Interviewer: The target is endoribonuclease YbeY from an unclassified Desulfotomaculum: MPVYVSSFLEPGANNEEELVRVTVEAVREVLSWGKASDLAEVSVVFVSEEYIQYLNNLYRKVDSPTDVLAFAMQEGESLVSMEEELILGDVIIALAVAEKQSVEQGHSLEQEVACLVVHGVLHLLGHDHQTDEEETTMREIEKEILEKLGWNVA

The starting minibinder is: MKEELIEVLERAIDLMAEDGSDEEAVSEMRAFLERVKRTDDREELRRLVRQGRERFRDEGNNQGYFFFRMASRLFSFFMSR

The two are predicted to dock like this:
């Protein structure tokens, strides 16, 4: 399963190697849970609050930062690529927001990133949480996956 | 529509370009923007986006790859109208 991780942030004090590893593991676990094709491709990108706010306003008409955005591949992308890739889409994470949330939740930045990646990839697989029932179901799935990854979820 | 696409691409390039960003990726993103400004040929622009996406994927340049995936979405978003 191709997983691409990139960052458009200034190199900082965060353990970038660990964040990449956690991200790749989380994506692969969600794709395995969802029985996605072995050829399924996901991209995860770490960006600034300013950039994710810009995207949030552009696509969702909400002019505020958010922790994560998930962009599923739009219909019409060719599936006959010679590379035989099945592009699921992109998960965009504002690392500064994730860092703030990890402090508020009392767990590591790595755990928070894993949570956001799991959430975002579930959206790429077509899961939604617009109703209370859908939200409860999605939260239970997220907990199951995170616990399988070794995170202690409350 | 084309003017909006140009504005959004300019903003994206500015927000994605930083000290330590891949200079090759930034250069290609700007070259693509200049071509968008100079032509209305939608098939040429689609081809350039696909070529950029494939090139950076094959080179293992994740920043360039992400930009051209984003450019694909923006092109579809603005030019499908």
């Amino acid at each position: 399963m191709p997983v691409y991780v990139s960052s458009f942030l200034e190199p900082g004090a965060n353990n970038e190697e660990e964040l990449v590893r956690v991200t790749v593991e989380a994506v692969r676990e969600v794709l395995s849970w969802g029985k996605a094709s072995d050829l399924a491709e996901v991209s995860v990108v770490f960006v600034s609050e300013e950039y994710i706010q810009y995207l949030n306003n552009l696509y969702r008409k909400v002019d505020s930062p958010t922790d994560v955005l998930a962009f599923a591949m739009q219909e019409g992308e060719s599936l006959v690529s010679m590379e035989e890739e099945l592009i699921l889409g992109d998960v965009i994470i504002a690392l500064a927001v994730a860092e703030k949330q990890s402090v508020e939740q009392g767990h590591s930045l790595e755990q928070e990133v894993a949570c956001l990646v799991v959430h975002g990839v579930l959206h790429l697989l077509g899961h939604d949480h617009q109703t209370d029932e859908e939200e409860t179901t999605m939260r239970e799935i997220e907990k199951e996956i995170l616990e399988k990854l070794g995170w202690n979820v409350a | 529509m084309k003017e909006e696409l140009i504005e959004v691409l300019e903003r994206a390039i500015d927000l994605m370009a930083e000290d330590g960003s891949d200079e090759e990726a930034v250069s290609e993103m700007r070259a693509f923007l200049e071509r968008v400004k100079r032509t209305d040929d939608r098939e040429e622009l689609r081809r350039l986006v696909r070529q950029g996406r494939e090139r950076f994927r094959d080179e293992g340049n994740n920043q360039g790859y992400f930009f051209f995936r984003m450019a694909s979405r923006l092109f579809s978003f603005f030019m499908s109208r």

Where do they meet?

Designer: The binder's first and fourth helices face the target's strands, which carry Tyr4, Glu41, Val45 and Asp90, along with Phe8 in a loop and a helical patch of Tyr51, Tyr54, Leu58 and Tyr59. Nothing here is measured in a lab: structures and outcomes alike are computed.

Interviewer: Binder Arg11 forms a salt bridge with target Glu50 and rests on Tyr54, while binder Gln63 hydrogen-bonds to target Ser7's backbone and touches Phe8. Is Arg11 to Glu with Gln63 to Met worth pursuing?

Designer: No, it's predicted to bind worse, with no reliable placement. Glutamate may repel Glu50, and methionine cannot donate glutamine's hydrogen bond.

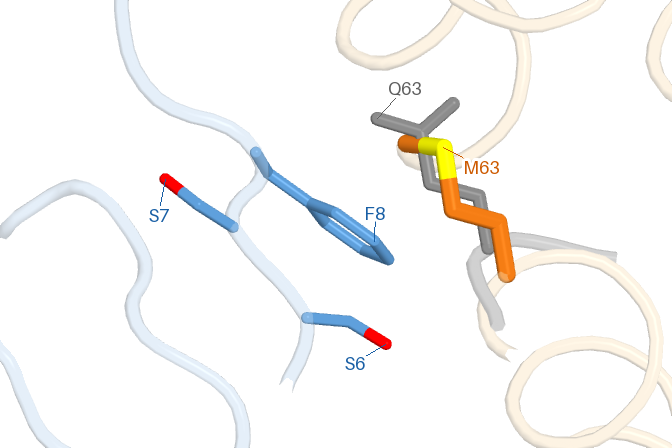
Gln63 to Met near target Ser7 and Phe8, with the old side chain gray, the new one orange and target residues blue. These views use one predicted model apiece and draw its polar contacts as dashes; the text counts only contacts that most of the models share.

Interviewer: Say we engineer Asp19 to Ala, Ser72 to Leu and Arg73 to Gln. Asp19 grazes target Pro11, Ser72 has no steady partner, and Arg73 engages target Phe71, Ala72 and Asp90. Gain, loss or no real change?

Designer: No real predicted change. Gln73 loses the Asp90 salt bridge but still hydrogen-bonds to Phe71's backbone, and Leu72 meets target Leu79. That bridge may be dispensable.

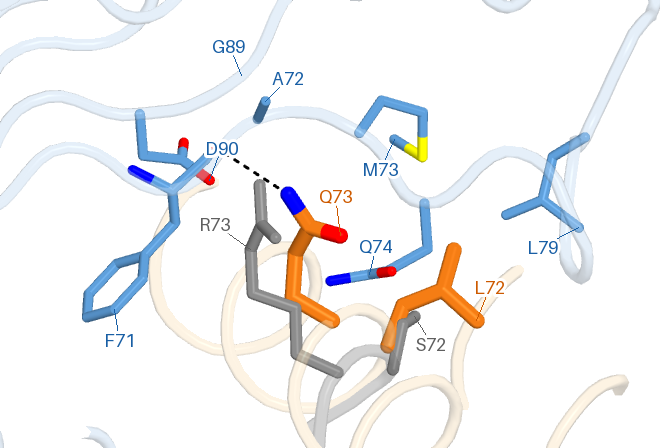
Arg73 to Gln and Ser72 to Leu near target Phe71, Leu79 and Asp90.

Interviewer: Binder Ser21, in a loop, has no lasting contact, and Arg57 on helix 3 pairs with target Glu83. Is Ser21 to Arg with Arg57 to Lys bad news?

Designer: No, the prediction is neutral. Arg21 only brushes target Pro11, and Lys57 pairs with target Glu41 instead, apparently an even trade.

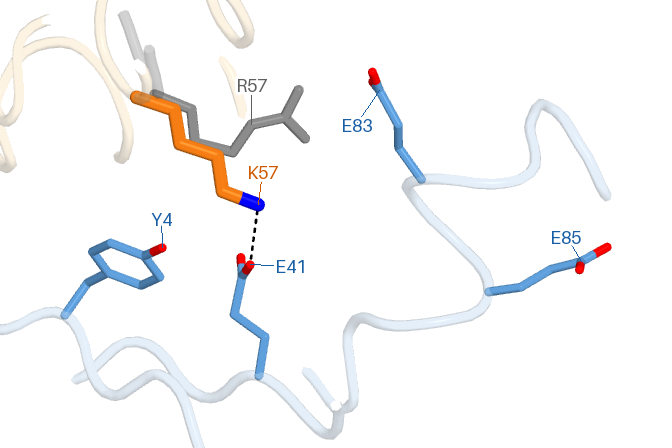
Arg57 to Lys near target Glu41 and Glu83.

Interviewer: Is Arg57 to Lys with Arg73 to Gln worth pursuing? Those arginines bridge to target Glu83 and Asp90, respectively.

Designer: Not for binding, which is modelled as about the same. Lys57 reaches target Glu41 and Glu85, and Gln73 hydrogen-bonds to Asp90, so these polar partnerships seem adaptable.

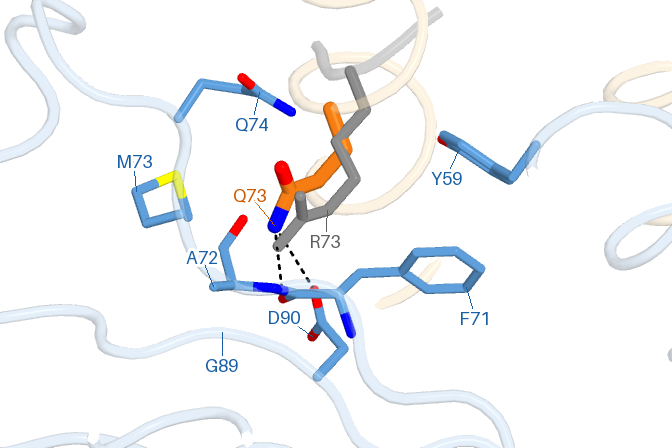
Arg73 to Gln near target Phe71, Met73 and Asp90.

Interviewer: Say we make Arg53 to Asn and Phe66 to Trp. Arg53 has no regular partner, and Phe66 nestles against target Phe8, Val45, Asp90 and Ile92. Gain or loss?

Designer: A large predicted loss, without a dependable pose. Tryptophan may be too bulky for that pocket, though neither mutation is isolated.

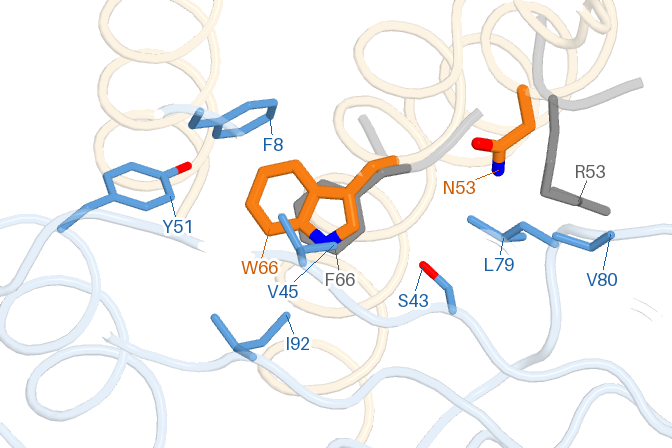
Phe66 to Trp and Arg53 to Asn, with target Phe8, Val45 and Ile92.

Interviewer: On helix 1, Glu7 skims target Tyr54, and Val8 lies against Tyr54 and Leu58. Is Glu7 to Asn with Val8 to Ile bad news?

Designer: Yes, predicted binding suffers and the placement becomes uncertain. Isoleucine might crowd the target helix, but the contacts don't settle it.

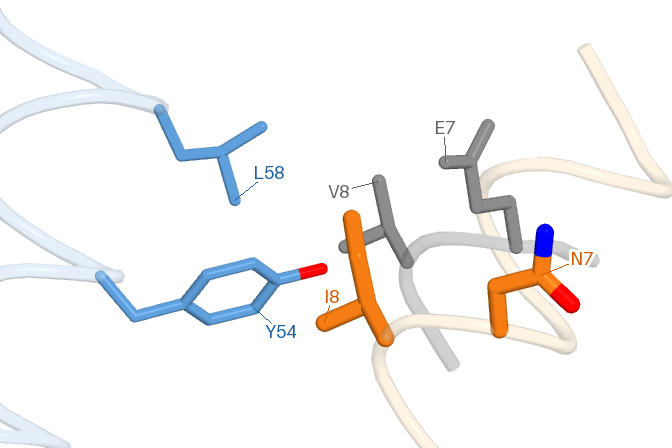
Val8 to Ile and Glu7 to Asn near target Tyr54 and Leu58.

Interviewer: Is Arg57 to Asp with Arg69 to Tyr worth pursuing? Arg57 pairs with target Glu83, while Arg69 bridges target Glu41 and Asp90 and hydrogen-bonds to Gly89's backbone.

Designer: No, it's expected to bind far worse, and no convincing pose emerges. Removing two positive charges and adding a negative one probably clashes with this acidic surface.

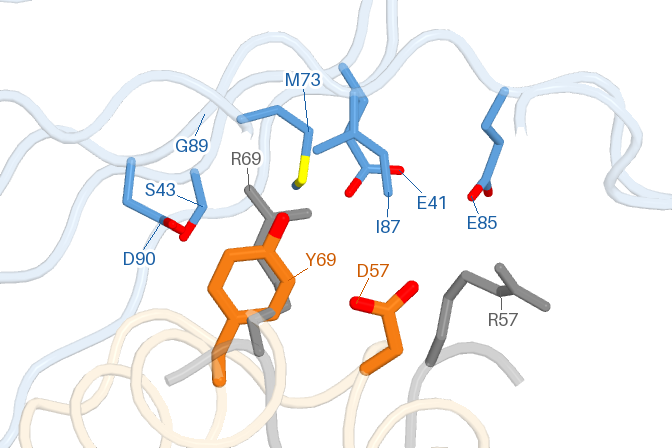
Arg69 to Tyr and Arg57 to Asp, laid onto the earlier design's pose, near target Glu41, Glu85 and Asp90.

Interviewer: Say we try Arg57 to Ala and Gln63 to His, where the originals contact target Glu83, and Ser7 and Phe8, respectively. Which way does it go?

Designer: A predicted loss, with the pose in doubt. Alanine cannot form a salt bridge, and histidine's rigid ring may miss Ser7's backbone. Either could matter.

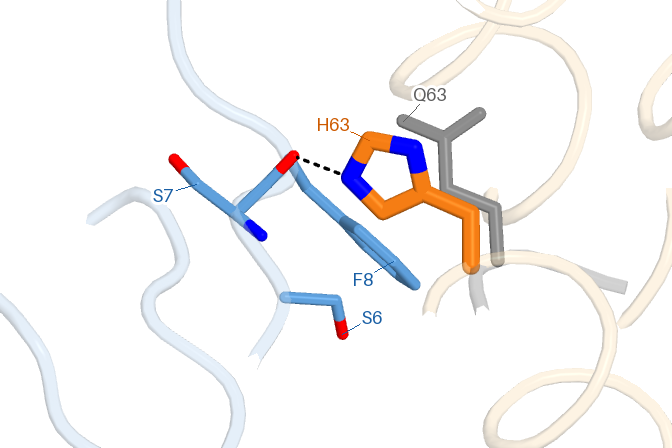
Gln63 to His near target Ser6, Ser7 and Phe8.

Interviewer: Is combining Arg11 to Ala, Arg57 to Lys and Gln63 to Arg bad news? In order, they touch target Glu50 and Tyr54, then Glu83, then Ser7 and Phe8.

Designer: No, it's computed to be neutral. Ala11 meets target Tyr51, Lys57 pairs with Glu41, and Arg63 preserves glutamine's contacts. The Glu50 bridge looks optional, and a flexible hydrogen-bond donor seems to suffice at 63.

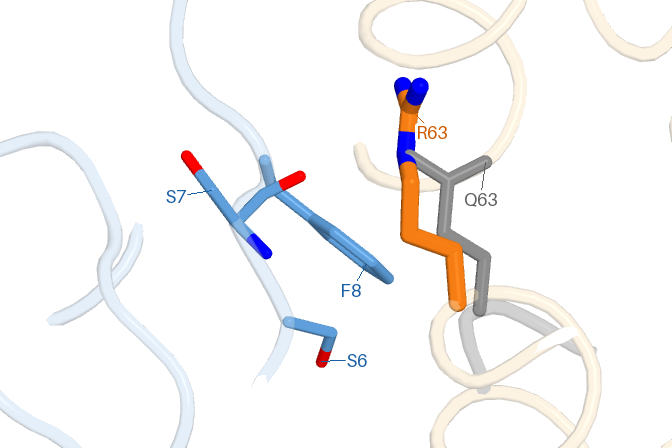
Gln63 to Arg near target Ser7 and Phe8.

Interviewer: Binder Met16 leans on target Phe8 and Tyr51. Binder Asn62 sits against target Tyr4 and Ser6, hydrogen-bonding to Val5's backbone. Is Met16 to Val with Asn62 to Arg worth pursuing?

Designer: No, predicted binding is worse, with no trustworthy placement. Valine has less reach than methionine, and arginine may be too long to fit beside the strand.

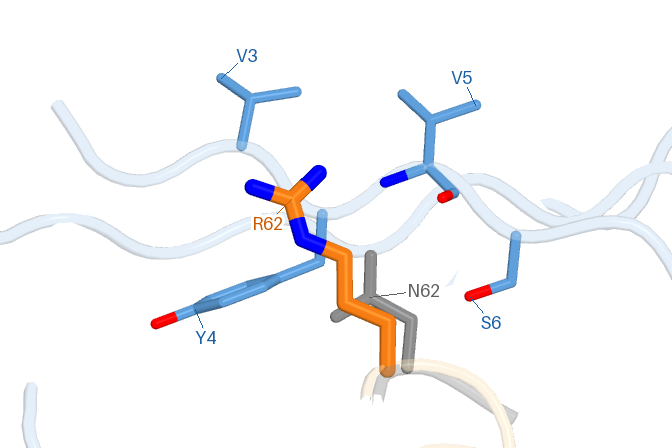
Asn62 to Arg near target Tyr4, Val5 and Ser6.

Interviewer: Say we engineer Glu18 to Asp and Arg53 to Lys. Glu18 just brushes target Phe8, and Arg53 has no steady contact. Any change?

Designer: No real change is predicted. Asp18 has no lasting partner, and Lys53 gains a salt bridge to target Glu84. Both keep their charge and probably stay peripheral.

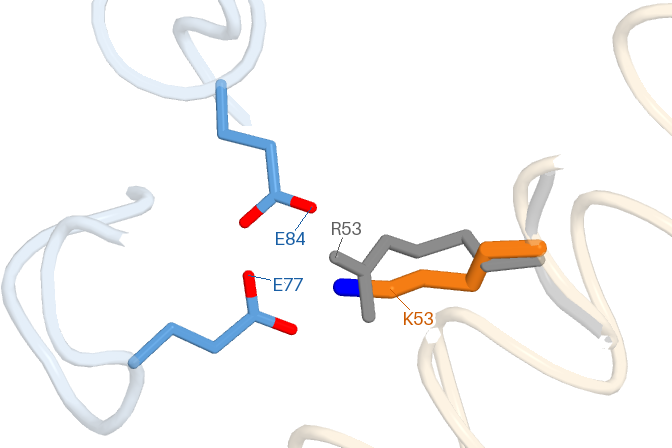
Arg53 to Lys near target Glu77 and Glu84.

Interviewer: Is Leu15 to His with Tyr65 to Leu and Phe66 to Leu bad news? Leu15 touches target Glu50, Tyr51 and Tyr54. Tyr65 rests on target Tyr4 and hydrogen-bonds to Glu41, and Phe66 fills the pocket by Phe8 and Val45.

Designer: Yes, predicted binding suffers badly, leaving no credible pose. Losing two aromatic rings and making 15 polar probably strips away packing, though the blame can't be divided.

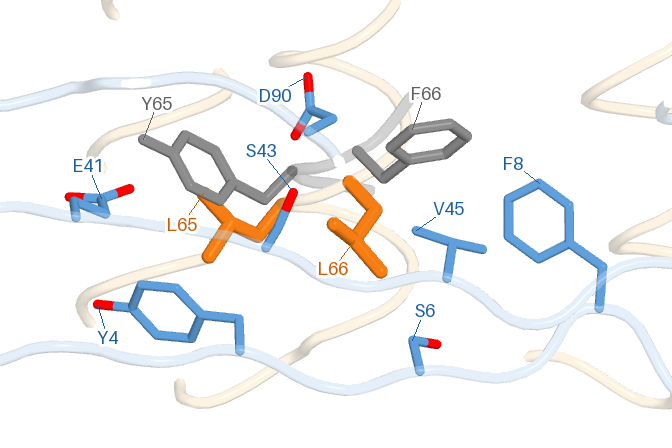
Phe66 to Leu and Tyr65 to Leu near target Tyr4, Phe8, Glu41 and Val45.

Interviewer: Is Val8 to Ala with Asp19 to Ala and Ser21 to Arg worth pursuing? Val8 contacts target Tyr54 and Leu58, Asp19 grazes Pro11, and Ser21 has no regular partner.

Designer: Yes, it's predicted to bind far better and replaces the start as the running best. Ala8 still meets Tyr54, and Ala19 settles on target Phe8 and Leu9. Arg21 hydrogen-bonds to target Ser7 and Leu9's backbone, rests on Pro11 and pairs with Glu16. The mutations at 19 and 21 each appeared in a neutral variant, so they may need each other, or the smaller residue at 8, to grip this loop.

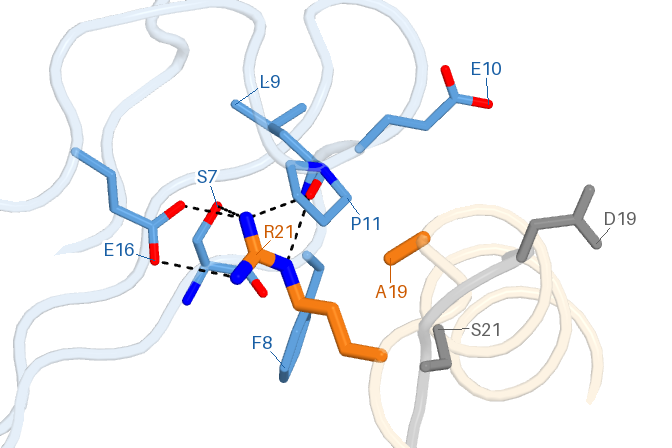
Ser21 to Arg and Asp19 to Ala near target Ser7, Phe8, Leu9 and Glu16.

Interviewer: Say we add Ala12 to Leu and Leu15 to Val to that running best. Ala12 hardly reaches target Tyr51, while Leu15 now contacts Phe8, Val47 and Tyr51. Gain or loss?

Designer: A predicted gain, and both carry forward. Leu12 and Val15 each press against Phe8 and Tyr51. Shifting bulk by one helical turn plausibly fits those rings better.

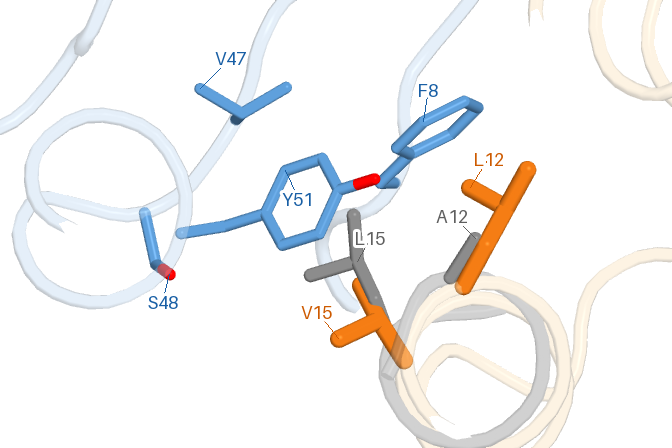
Leu15 to Val and Ala12 to Leu near target Phe8, Val47 and Tyr51.

Interviewer: Is Ala8 to Phe with Arg11 to Leu and Met16 to Ala bad news? Ala8 skims target Tyr54, Arg11 lies on Tyr51 and Tyr54, and Met16 touches Phe8.

Designer: Yes, predicted binding falls sharply. Phe8 on the binder reaches target Tyr54 and Leu58, and the other two keep their partners, but Val15 loses Tyr51. The added bulk may displace helix 1, though the contacts explain little of so large a drop.

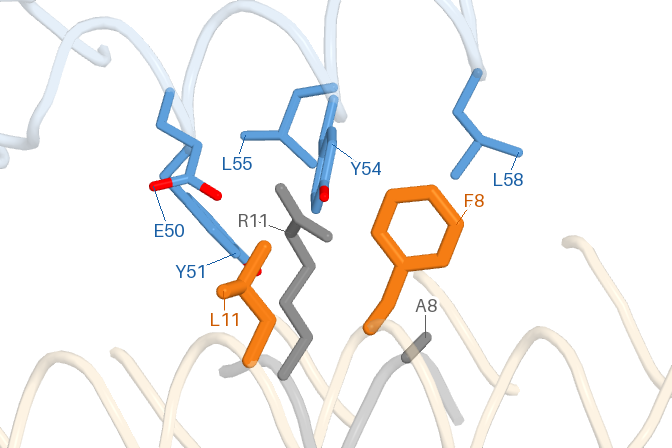
Arg11 to Leu and Ala8 to Phe near target Tyr51, Tyr54 and Leu58.

Interviewer: Is Glu18 to Lys with Arg73 to Ile worth pursuing? Glu18 grazes target Glu10. Arg73 rests on target Tyr59 and Phe71, hydrogen-bonds to the Phe71 and Ala72 backbone, and bridges to Asp90.

Designer: Yes, it's modelled to bind better and becomes the running best. Ile73 packs against Tyr59, Phe71 and Asp90, and its backbone hydrogen-bonds to Tyr59. That aromatic neighborhood may prefer a hydrophobic residue. Lys18 barely reaches Glu10 but could ease charge repulsion, so neither gets sole credit.

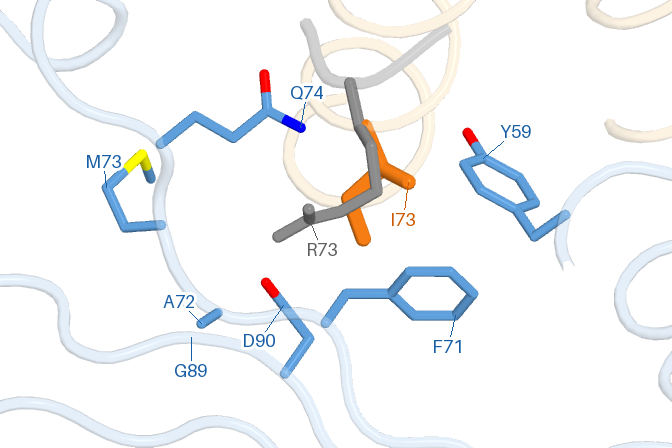
Arg73 to Ile near target Tyr59, Phe71 and Asp90.

Interviewer: Say we make Arg57 to Lys, Arg69 to Thr and Ser72 to Leu. Arg57 now pairs with target Glu85, Arg69 holds Glu41, Asp90 and Gly89, and Ser72 has no steady partner. Gain or loss?

Designer: A large predicted loss. Lys57 pairs with Glu41 and Leu72 meets target Met73 and Leu79, but Thr69 merely touches Asp90. The other two mutations appeared in neutral variants, so losing Arg69's network is the likeliest cause.

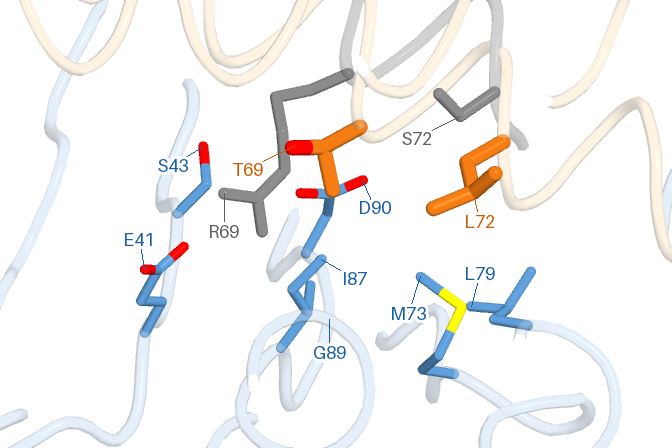
Arg69 to Thr and Ser72 to Leu near target Glu41, Leu79 and Asp90.

Interviewer: Is Arg53 to Gln with Arg69 to Ser and Ser76 to Tyr bad news? Arg53 has no lasting contact, Arg69 bridges target Glu41 and Asp90, and Ser76 hydrogen-bonds to target Glu77.

Designer: Yes, predicted binding is far worse. Gln53 brushes target Met73 and Ile87, Tyr76 trades its hydrogen bond for contact with target Gly76, and Ser69 hydrogen-bonds only to Asp90. A short, neutral residue probably can't satisfy both acids.

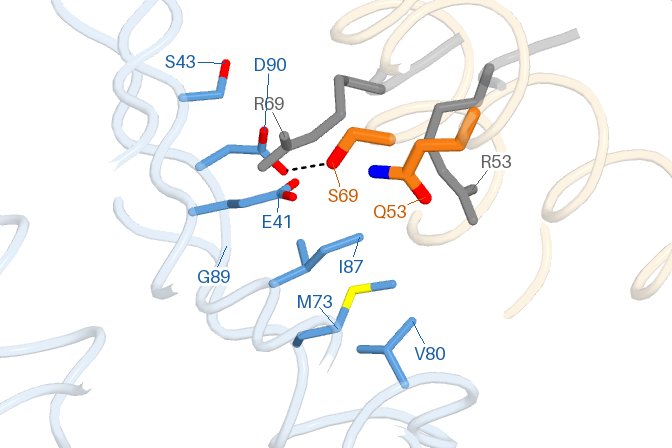
Arg69 to Ser and Arg53 to Gln, with target Glu41, Ile87 and Asp90.

Interviewer: Which design comes out best overall?

Designer: The one carrying Val8 to Ala, Ala12 to Leu, Leu15 to Val, Glu18 to Lys, Asp19 to Ala, Ser21 to Arg and Arg73 to Ile. It's predicted to bind far better than the start, with a confidently modelled interface: MKEELIEALERLIDVMAKAGRDEEAVSEMRAFLERVKRTDDREELRRLVRQGRERFRDEGNNQGYFFFRMASILFSFFMSR

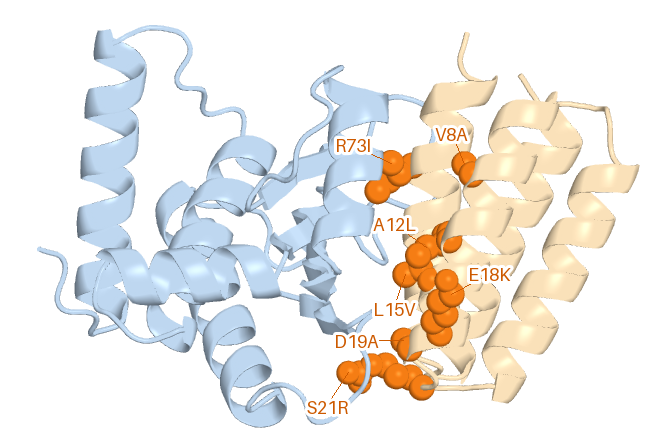
The final complex, with the target pale blue, the binder pale orange and side chains that differ from the start as orange spheres.

Interviewer: What does this target want from a binder?

Designer: The predictions favor hydrophobic packing around target Phe8 and Tyr51, supplied by binder Leu12, Val15, Met16 and Phe66, with Ile73 against target Tyr59 and Phe71. They favor small alanines at 8 and 19, Arg21 gripping the target loop and Glu16, and Arg69 spanning target Glu41 and Asp90. Along the strands, they favor keeping binder Asn62, Tyr65 and a flexible donor at 63, with a positive charge nearby at 57.

They disfavor extra bulk at 8 or 62, resizing Phe66, acids at 11 or 57, and replacing Arg69. Every variant changes several residues, so each of those preferences remains an inference.